# Substitutions in a minibinder against an ElaB/YqjD/DUF883 family protein

The target is a membrane-anchored ribosome-binding protein of the ElaB/YqjD/DUF883 family, from Alcaligenaceae.

Target sequence: MADEHLSDAFIRSLYARVVQMEKDTTSNAEATARNTASIEAIRQNTQDIVDTFQALSGGFKVLQGLGRVAKPLAYVVGLGTAIITAYSAWRGIK

Starting binder sequence: SHEVIEALVTAIGSTAGSIQNQQAAANRELLEELREARREMREFMREPGGGGEAAQSLFRRLVRLIDKTERADRAQTTAFERTLERLARLAAQ

This is the structural model for those sequences.
Amino acid sequence: MADEHLSDAFIRSLYARVVQMEKDTTSNAEATARNTASIEAIRQNTQDIVDTFQALSGGFKVLQGLGRVAKPLAYVVGLGTAIITAYSAWRGIK
Amino acid sequence: SHEVIEALVTAIGSTAGSIQNQQAAANRELLEELREARREMREFMREPGGGGEAAQSLFRRLVRLIDKTERADRAQTTAFERTLERLARLAAQ
């Protein structure tokens, strides 16, 4: 006689494991998606930070000739916002 | 200054690398558990009477979970590689 009770016990045990693994997989996928977004935000914010620094260096030279234009100030505000956004995304703080 | 940019790039690369390493380790551990469960189910299904609907359903669920985890891991690895490439270009300027 086939031992259906042992087979049923194995299936019920594995079912419980799979249910837990589904929860773990969902949680892990969400964490992975958040970390991927943080890495992408780091990449974009890194470029903006370096671009802003280079613009400030070049802008200092240009500003000596164009002192009547105040556009460089807007980039400083943007840099602060980008850093806060990247930090928040990296830490998962909303 | 070129030195300031290199220091920023190094610090940023370290942060991105830490995120990647932590999540890659978590993905490896989960995949090991999922693959072990799939192996156990495959061996069970090879026995007489092991090919029932419940067993097949659980096996398909395990396969889907493995695929989901592998896709998420590949997407993050790609994002990390793109970030490293960007950092390398900035350091070379």

Every structure and every change in binding described here comes from prediction, not from measurement.

Mutant 1. L30V, in the binder's first helix, is predicted to weaken binding. Leu30 lies against Asp24, Thr25 and Asn28 of the target, whereas the valine mutant cannot be placed reliably, so its contacts are unknown. Valine is shorter and branches close to the backbone, so it may both reach less far and suit the helix less well. The starting design is retained.

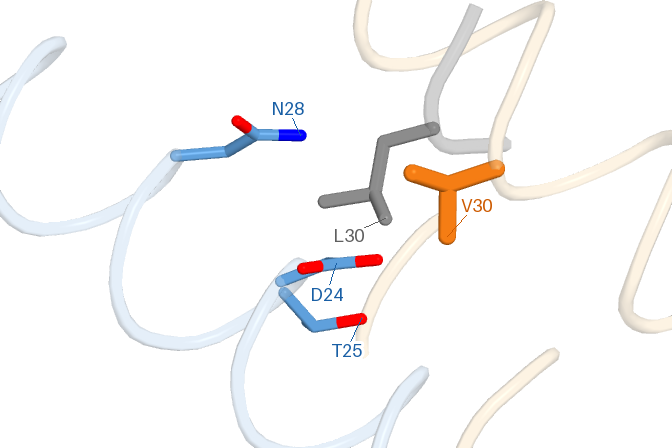
L30V beside target Asp24, Thr25 and Asn28, with the old side chain in gray, the new one in orange and the target's residues in blue. Dashes in these pictures mark polar contacts in a single prediction; the text counts only contacts that most of the models share.

Mutant 2. With D73N+R82G, both in the second helix, predicted binding is weaker. Binder Asp73 has no consistent partner on the target, and Arg82 only grazes the target's Arg43, so the old contacts explain little. The mutant's position on the target is too uncertain to interpret. Glycine may destabilize the helix, but neither substitution is tested alone, and both are dropped.

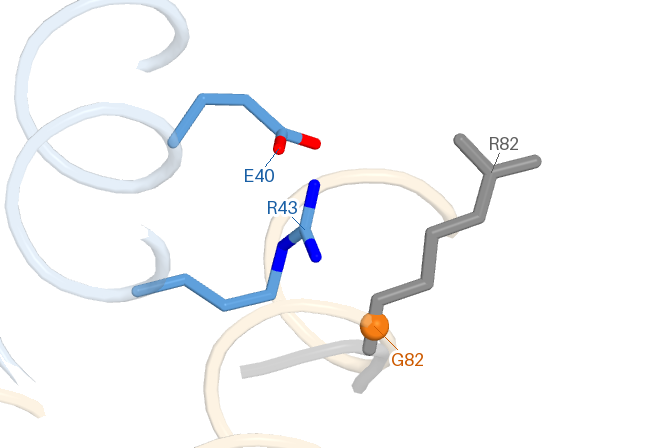
R82G near target Glu40 and Arg43, with the mutant superimposed on the earlier design's pose.

Mutant 3. M41L+R86A, one substitution in each helix, has a large positive predicted effect. Leu41 rests on the target's Leu14 just as methionine did. Binder Arg86 formed a hydrogen bond with target Gln47 but also pressed against the like-charged Arg43. Ala86 instead meets target Thr46, while binder Arg89 takes over the bond to Gln47 and Ala79 settles on target Ile39. Some packing elsewhere on target Thr46 and Val50 is lost. Relief of charge repulsion is a plausible reason for the gain, although the share of each substitution is unknown. This becomes the best design so far.

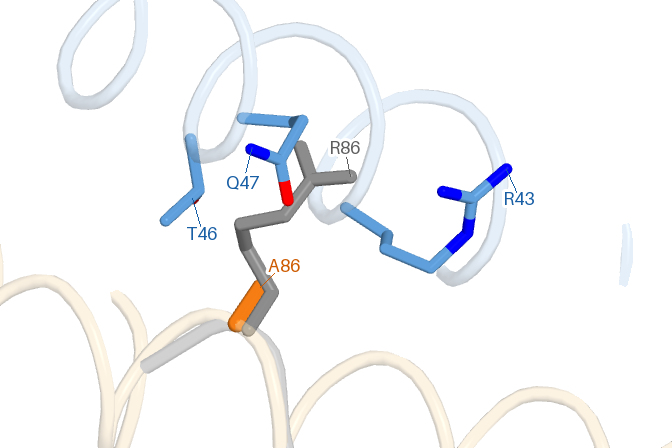
R86A with target Arg43, Thr46 and Gln47, the old binder superimposed on the new pose.

Mutant 4. P48N, in the loop between the helices, is predicted to strengthen binding. Pro48 makes no lasting contact, and Asn48 only brushes the target's Ser7. The new packing appears far away, where binder Gln76, Arg89 and Gln93 meet target Thr36, Val50 and Phe53, respectively. Removing proline's backbone constraint may let the helices seat themselves differently. The substitution is carried forward.

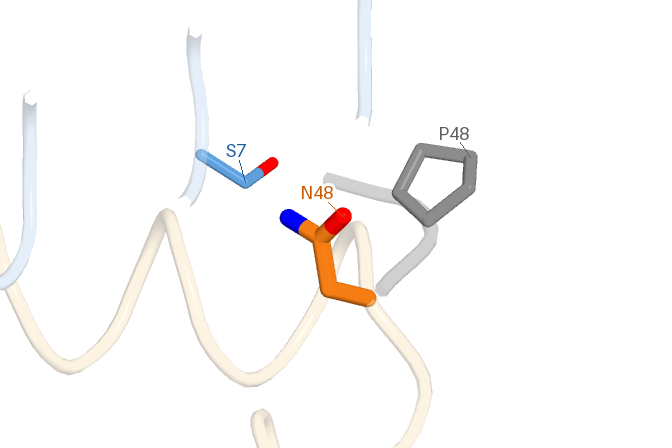
P48N next to target Ser7.

Mutant 5. L34I+F44S, both in the first helix, leaves predicted binding about the same. Leu34 sits against the target's Met21, while Ile34 only skims Met21 and Thr25. The ring of Phe44 covers target Ser7, Phe10 and Ile11, of which the small serine keeps only Phe10. Binder Leu65 now reaches Met21, which may partly compensate, but the contacts do not fully explain why losing a large hydrophobic group costs so little. The pair is not kept.

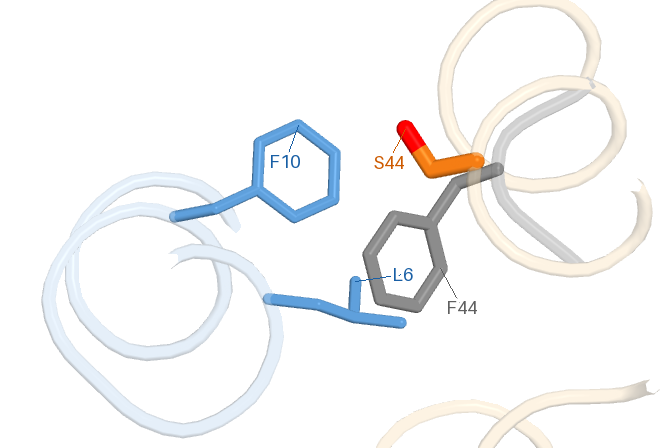
F44S with target Leu6 and Phe10, the old binder superimposed on the new pose.

Mutant 6. A54W, near the start of the second helix, makes the design less likely to bind, by the model. Ala54 scarcely reaches the target's Ile11, whereas Trp54 lies against its Tyr15. An aromatic pairing is ordinarily favorable, so the new contact does not account for the result; the bulky indole may be hard to accommodate so near the loop. Alanine stays.

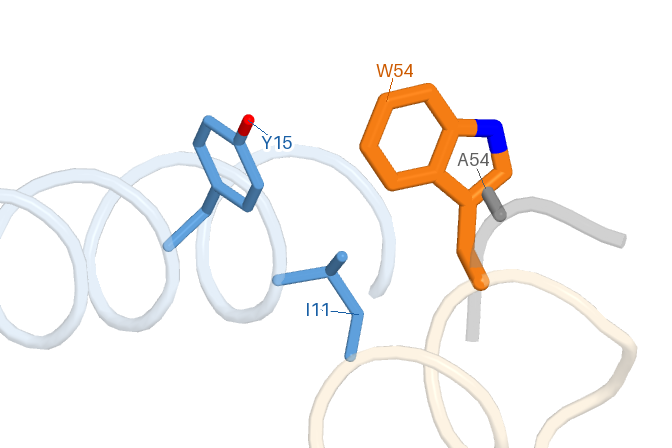
A54W beside target Ile11 and Tyr15.

Mutant 7. The predicted effect of A11Q+Q20I, in the first helix, is negative. Binder position 11 has little or no contact in either form. Ile20 leans on the target's Ile39, which Gln20 only grazed, but binder Ile19 loses its own hold on Ile39. Binder Gln23 also loses its hydrogen bond to target Asn35, while Gln76 gains one. The added hydrophobic group may displace neighbors that were already well placed, though the two substitutions cannot be separated. Neither is retained.

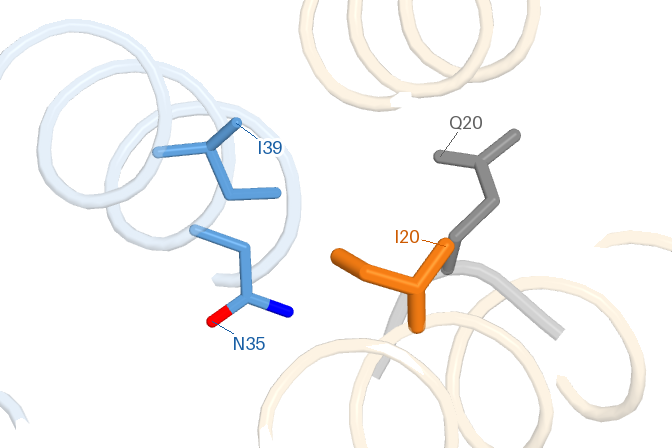
Q20I with target Asn35 and Ile39.

Mutant 8. With Q76L, in the second helix, predicted binding is stronger. Gln76 lies against the target's Thr32, Thr36 and Ile39 without forming a hydrogen bond to them, and Leu76 rests on target Asn35 instead. An amide pays a price for leaving water when it finds no polar partner, so a nonpolar side chain of similar size may suit this spot better, despite its narrower reach. Leucine also favors a helix. It joins M41L, R86A and P48N in the best design so far.

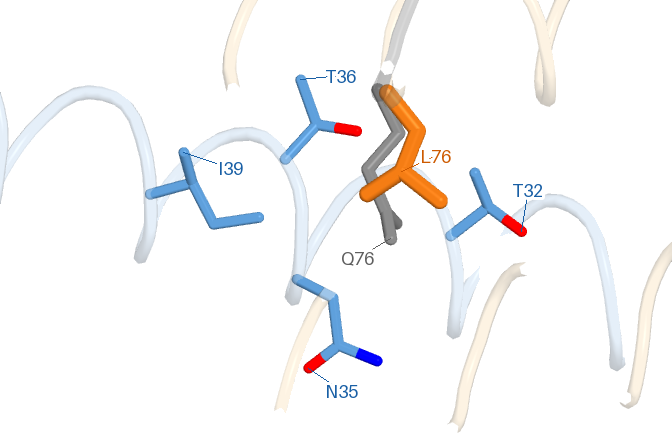
Q76L among target Thr32, Asn35, Thr36 and Ile39.

Mutant 9. Q93L, at the binder's C-terminus, has a neutral predicted effect. Gln93 touches the target's Phe53, and Leu93 extends that contact to Val50. The chemistry matches this hydrophobic patch, but a terminal residue may be too mobile to profit from it. The best design so far keeps glutamine.

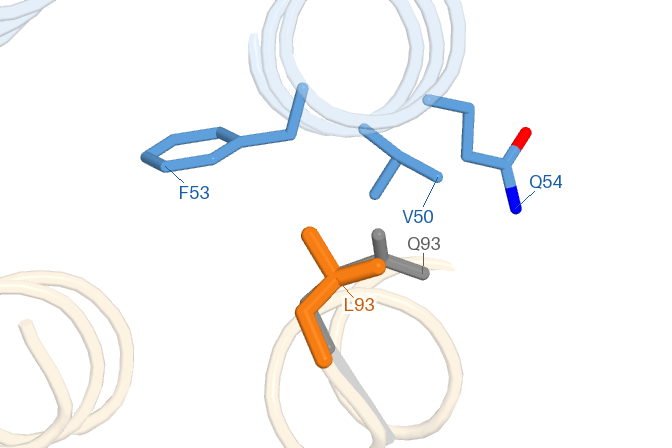
Q93L near target Val50, Phe53 and Gln54.

Mutant 10. Predicted binding is essentially unchanged by V4S+L30F, both in the first helix. Binder position 4 has no stable contact before or after. Phe30 occupies the same patch as leucine, on target Asp24, Thr25 and Asn28, and binder Glu33 is no longer close to the like-charged Asp24. Taken with L30V, this suggests that the site accepts a larger side chain more readily than a short, beta-branched one. The pair is set aside.

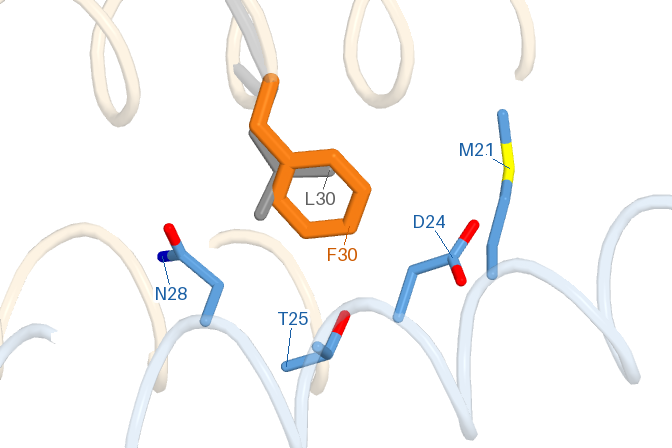
L30F with target Met21, Asp24, Thr25 and Asn28, the old binder superimposed on the new pose.

Mutant 11. A16Y+A55F, one in each helix, is predicted to weaken binding greatly. Ala16 fits against the target's Ile42, and Tyr16 spreads over Ser38 and Ile39 as well. Phe55 presses on target Ile11, which alanine hardly reached. Meanwhile binder Ile19 leaves target Ile39, and binder Arg82 moves off target Arg43. The rings may wedge the helices away from the target even as they add contacts of their own, but neither can be blamed alone. Both alanines remain.

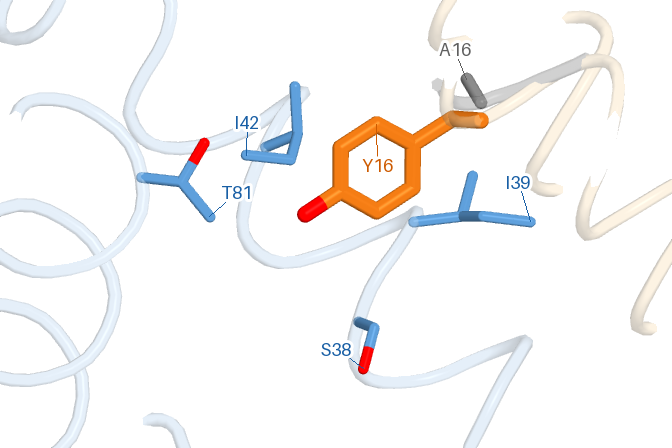
A16Y with target Ser38, Ile39, Ile42 and Thr81, the old binder superimposed on the new pose.

Mutant 12. A16Q, in the first helix, gives weaker predicted binding. Glutamine keeps alanine's contact with the target's Ile42 and adds Ile39, placing a polar amide beside hydrophobic side chains. On the binder's second helix, Arg82 and Ala86 lose touch with target Arg43 and Thr46, respectively. Both replacements at position 16 are consistent with a tight space that suits a small residue. The substitution is discarded.

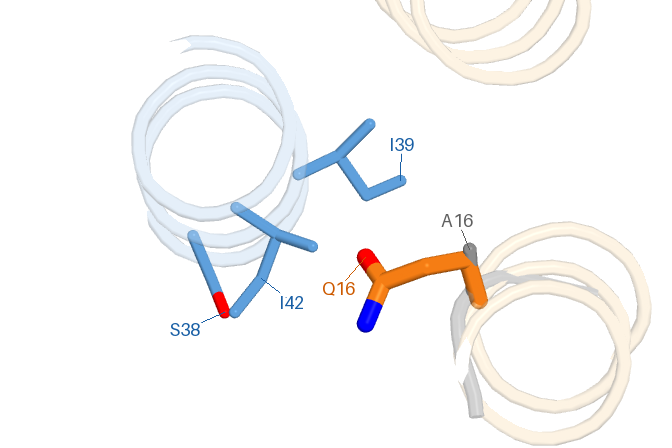
A16Q with target Ser38, Ile39 and Ile42, the old binder superimposed on the new pose.

Mutant 13. L87R, late in the second helix, leaves the design about as likely to bind, by the model. Leucine and arginine alike make only glancing contact with the target's Thr46, so the charge can probably stay in water. Binder Leu8 gains packing on target Ile49, and Ile12 on target Ile42 and Thr46, while Ala16 loses Ile42. The shift brings no net predicted benefit, and leucine stays.

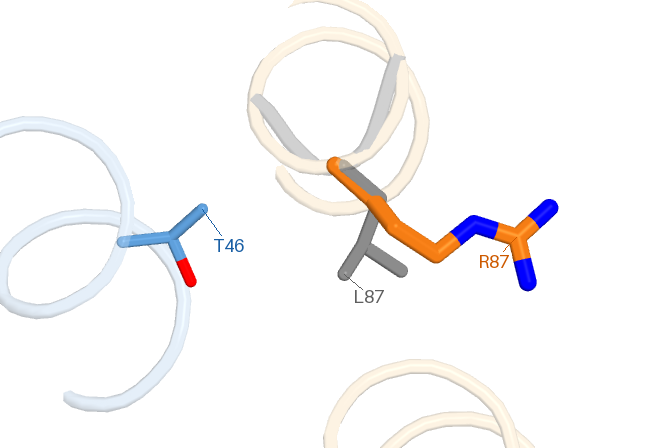
L87R beside target Thr46, the old binder superimposed on the new pose.

Mutant 14. For T83L, in the second helix, the predicted effect is neutral. Thr83 forms a hydrogen bond to the backbone of the target's Ile39 and lies against its Arg43. Leu83 gives up that bond for broader packing across target Ile39, Ile42 and Arg43, and binder Ala16 loses contact with Ile42. The gains and losses appear to cancel, and threonine is retained.

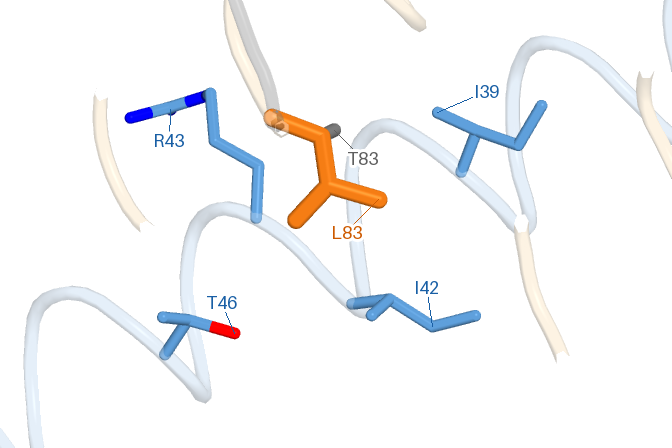
T83L among target Ile39, Ile42, Arg43 and Thr46.

Mutant 15. Q93S, at the end of the binder chain, neither strengthens nor weakens predicted binding appreciably. Where glutamine rests on the target's Phe53, serine only brushes Val50 and Phe53. Since a small polar residue, a longer amide and leucine all fare alike, this position probably contributes little. The substitution is not adopted.

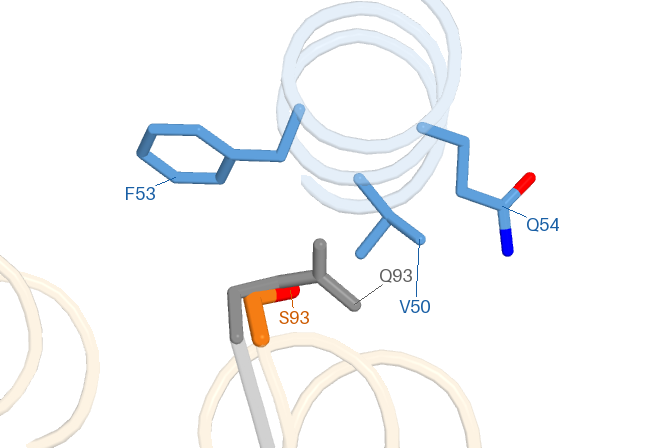
Q93S near target Val50, Phe53 and Gln54.

Mutant 16. With R64H, in the second helix, predicted binding stays level. Neither side chain engages the target consistently, so removing the arginine breaks no salt bridge; the target's Glu22 is paired with binder Arg61. Binder Leu76 picks up target Thr36, to no evident advantage. Arg64 remains in the best design so far.

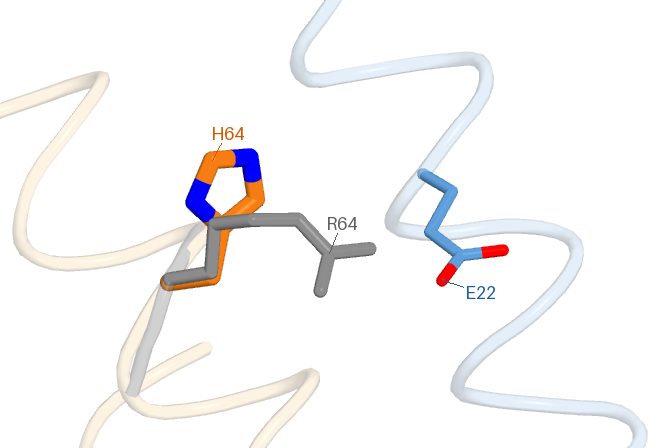
R64H and target Glu22.

Mutant 17. Q23H, in the middle of the first helix, has a large negative predicted effect. Gln23 forms hydrogen bonds with the target's Asn28, Thr32 and Asn35 while nestling against Ala31 and Thr32. His23 keeps the bonds to Thr32 and Asn35 and the contact with Ala31, but loses the bond to Asn28 and the packing on Thr32. Binder Asn27 also loses its bond to Thr32, and binder Ala16 and Ala37 part from target Ile42 and Met21. A flexible amide can donate and accept hydrogen bonds in a geometry that the rigid imidazole probably cannot copy, and the mismatch seems to spread along the helix. Glutamine is kept.

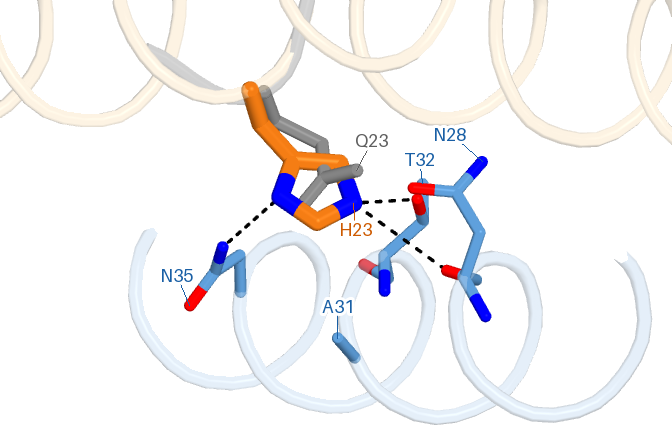
Q23H with target Asn28, Ala31, Thr32 and Asn35, the old binder superimposed on the new pose.

Mutant 18. L8Y+A55G, one in each helix, makes little difference to predicted binding. Leu8 has no regular target partner, whereas Tyr8 forms hydrogen bonds with target Asn45 and Thr46 and lies on Thr46 and Ile49. Gly55, like alanine, hardly reaches target Ile11. The new bonds may simply replace bonds to water, or glycine's cost to the helix may offset a gain; the double mutant cannot distinguish these explanations. Neither substitution is carried forward.

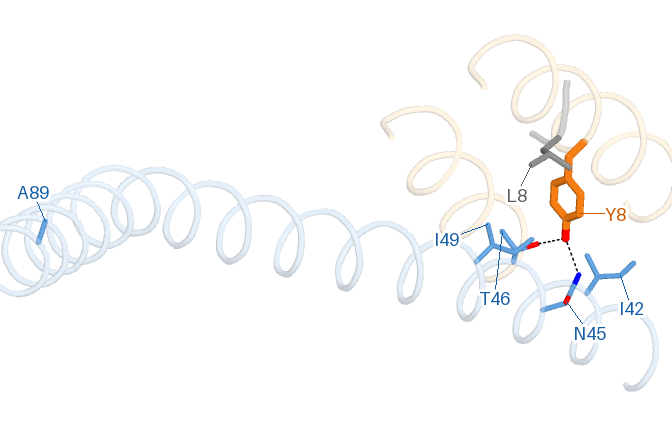
L8Y with target Ile42, Asn45, Thr46, Ile49 and Ala89.

Mutant 19. L65Y+L87T, both in the second helix, is predicted to leave binding much as it is. Tyr65 lies against the target's Glu22 and Thr25 as leucine does, and its hydroxyl adds no hydrogen bond to the target. Thr87 only skims target Thr46, like leucine and arginine before it, which suggests a position on the rim of the interface. The pair is not kept.

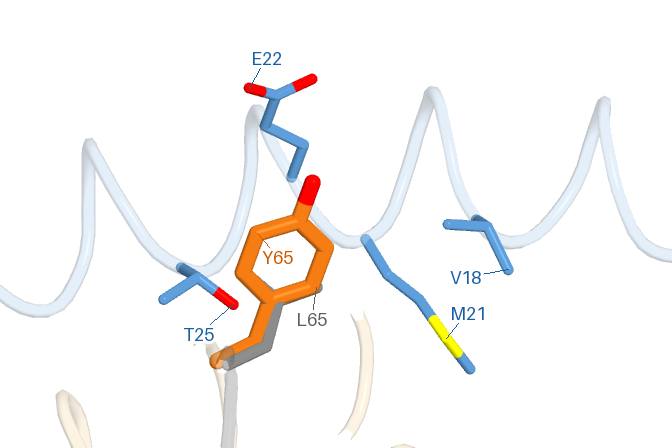
L65Y beside target Val18, Met21, Glu22 and Thr25.

The best design overall is mutant 8, which carries M41L+P48N+Q76L+R86A. Its interface is modelled with confidence, and its predicted binding is far stronger than that of the starting design.

Final binder sequence: SHEVIEALVTAIGSTAGSIQNQQAAANRELLEELREARRELREFMRENGGGGEAAQSLFRRLVRLIDKTERADRALTTAFERTLEALARLAAQ

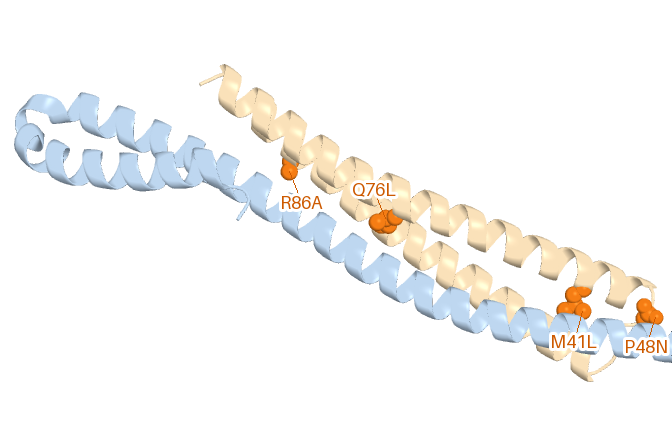
The whole final complex, with the target in pale blue, the binder in pale orange and the side chains of M41L, P48N, Q76L and R86A as orange spheres.

The predictions favor a pair of helices that follows the target's long helix, matching its polar middle with amides and its flanks mostly with nonpolar side chains. In the middle, binder Gln23 and Asn27 supply hydrogen bonds to the patch formed by target Asn28, Thr32 and Asn35, and histidine is a poor stand-in at position 23. Beside them, the model prefers leucine to glutamine at binder position 76, and leucine or phenylalanine to valine at 30.

Toward the target's N-terminus, binder Leu41, Leu58 and Leu62 cover target Leu14, Tyr15 and Val18, while binder Glu40 and Arg61 form salt bridges with target Arg17 and Glu22, although none of these is tested alone. In the other direction, binder Ala16, Ile19, Ala79 and Ala86 fit closely against target Ile39, Ile42 and Thr46, and position 83 accepts threonine or leucine. The binder's loop fares better with asparagine than with proline at 48, and positions 64, 87 and 93 tolerate the replacements tried.

The predictions argue against enlarging binder Ala16, placing tryptophan at 54 or disturbing the hydrogen bonds of Gln23. On the evidence of a double mutant, they also disfavor an arginine at 86 facing target Arg43. Added contact alone is not enough: the model favors side chains that fit the available space and leave the central polar network intact.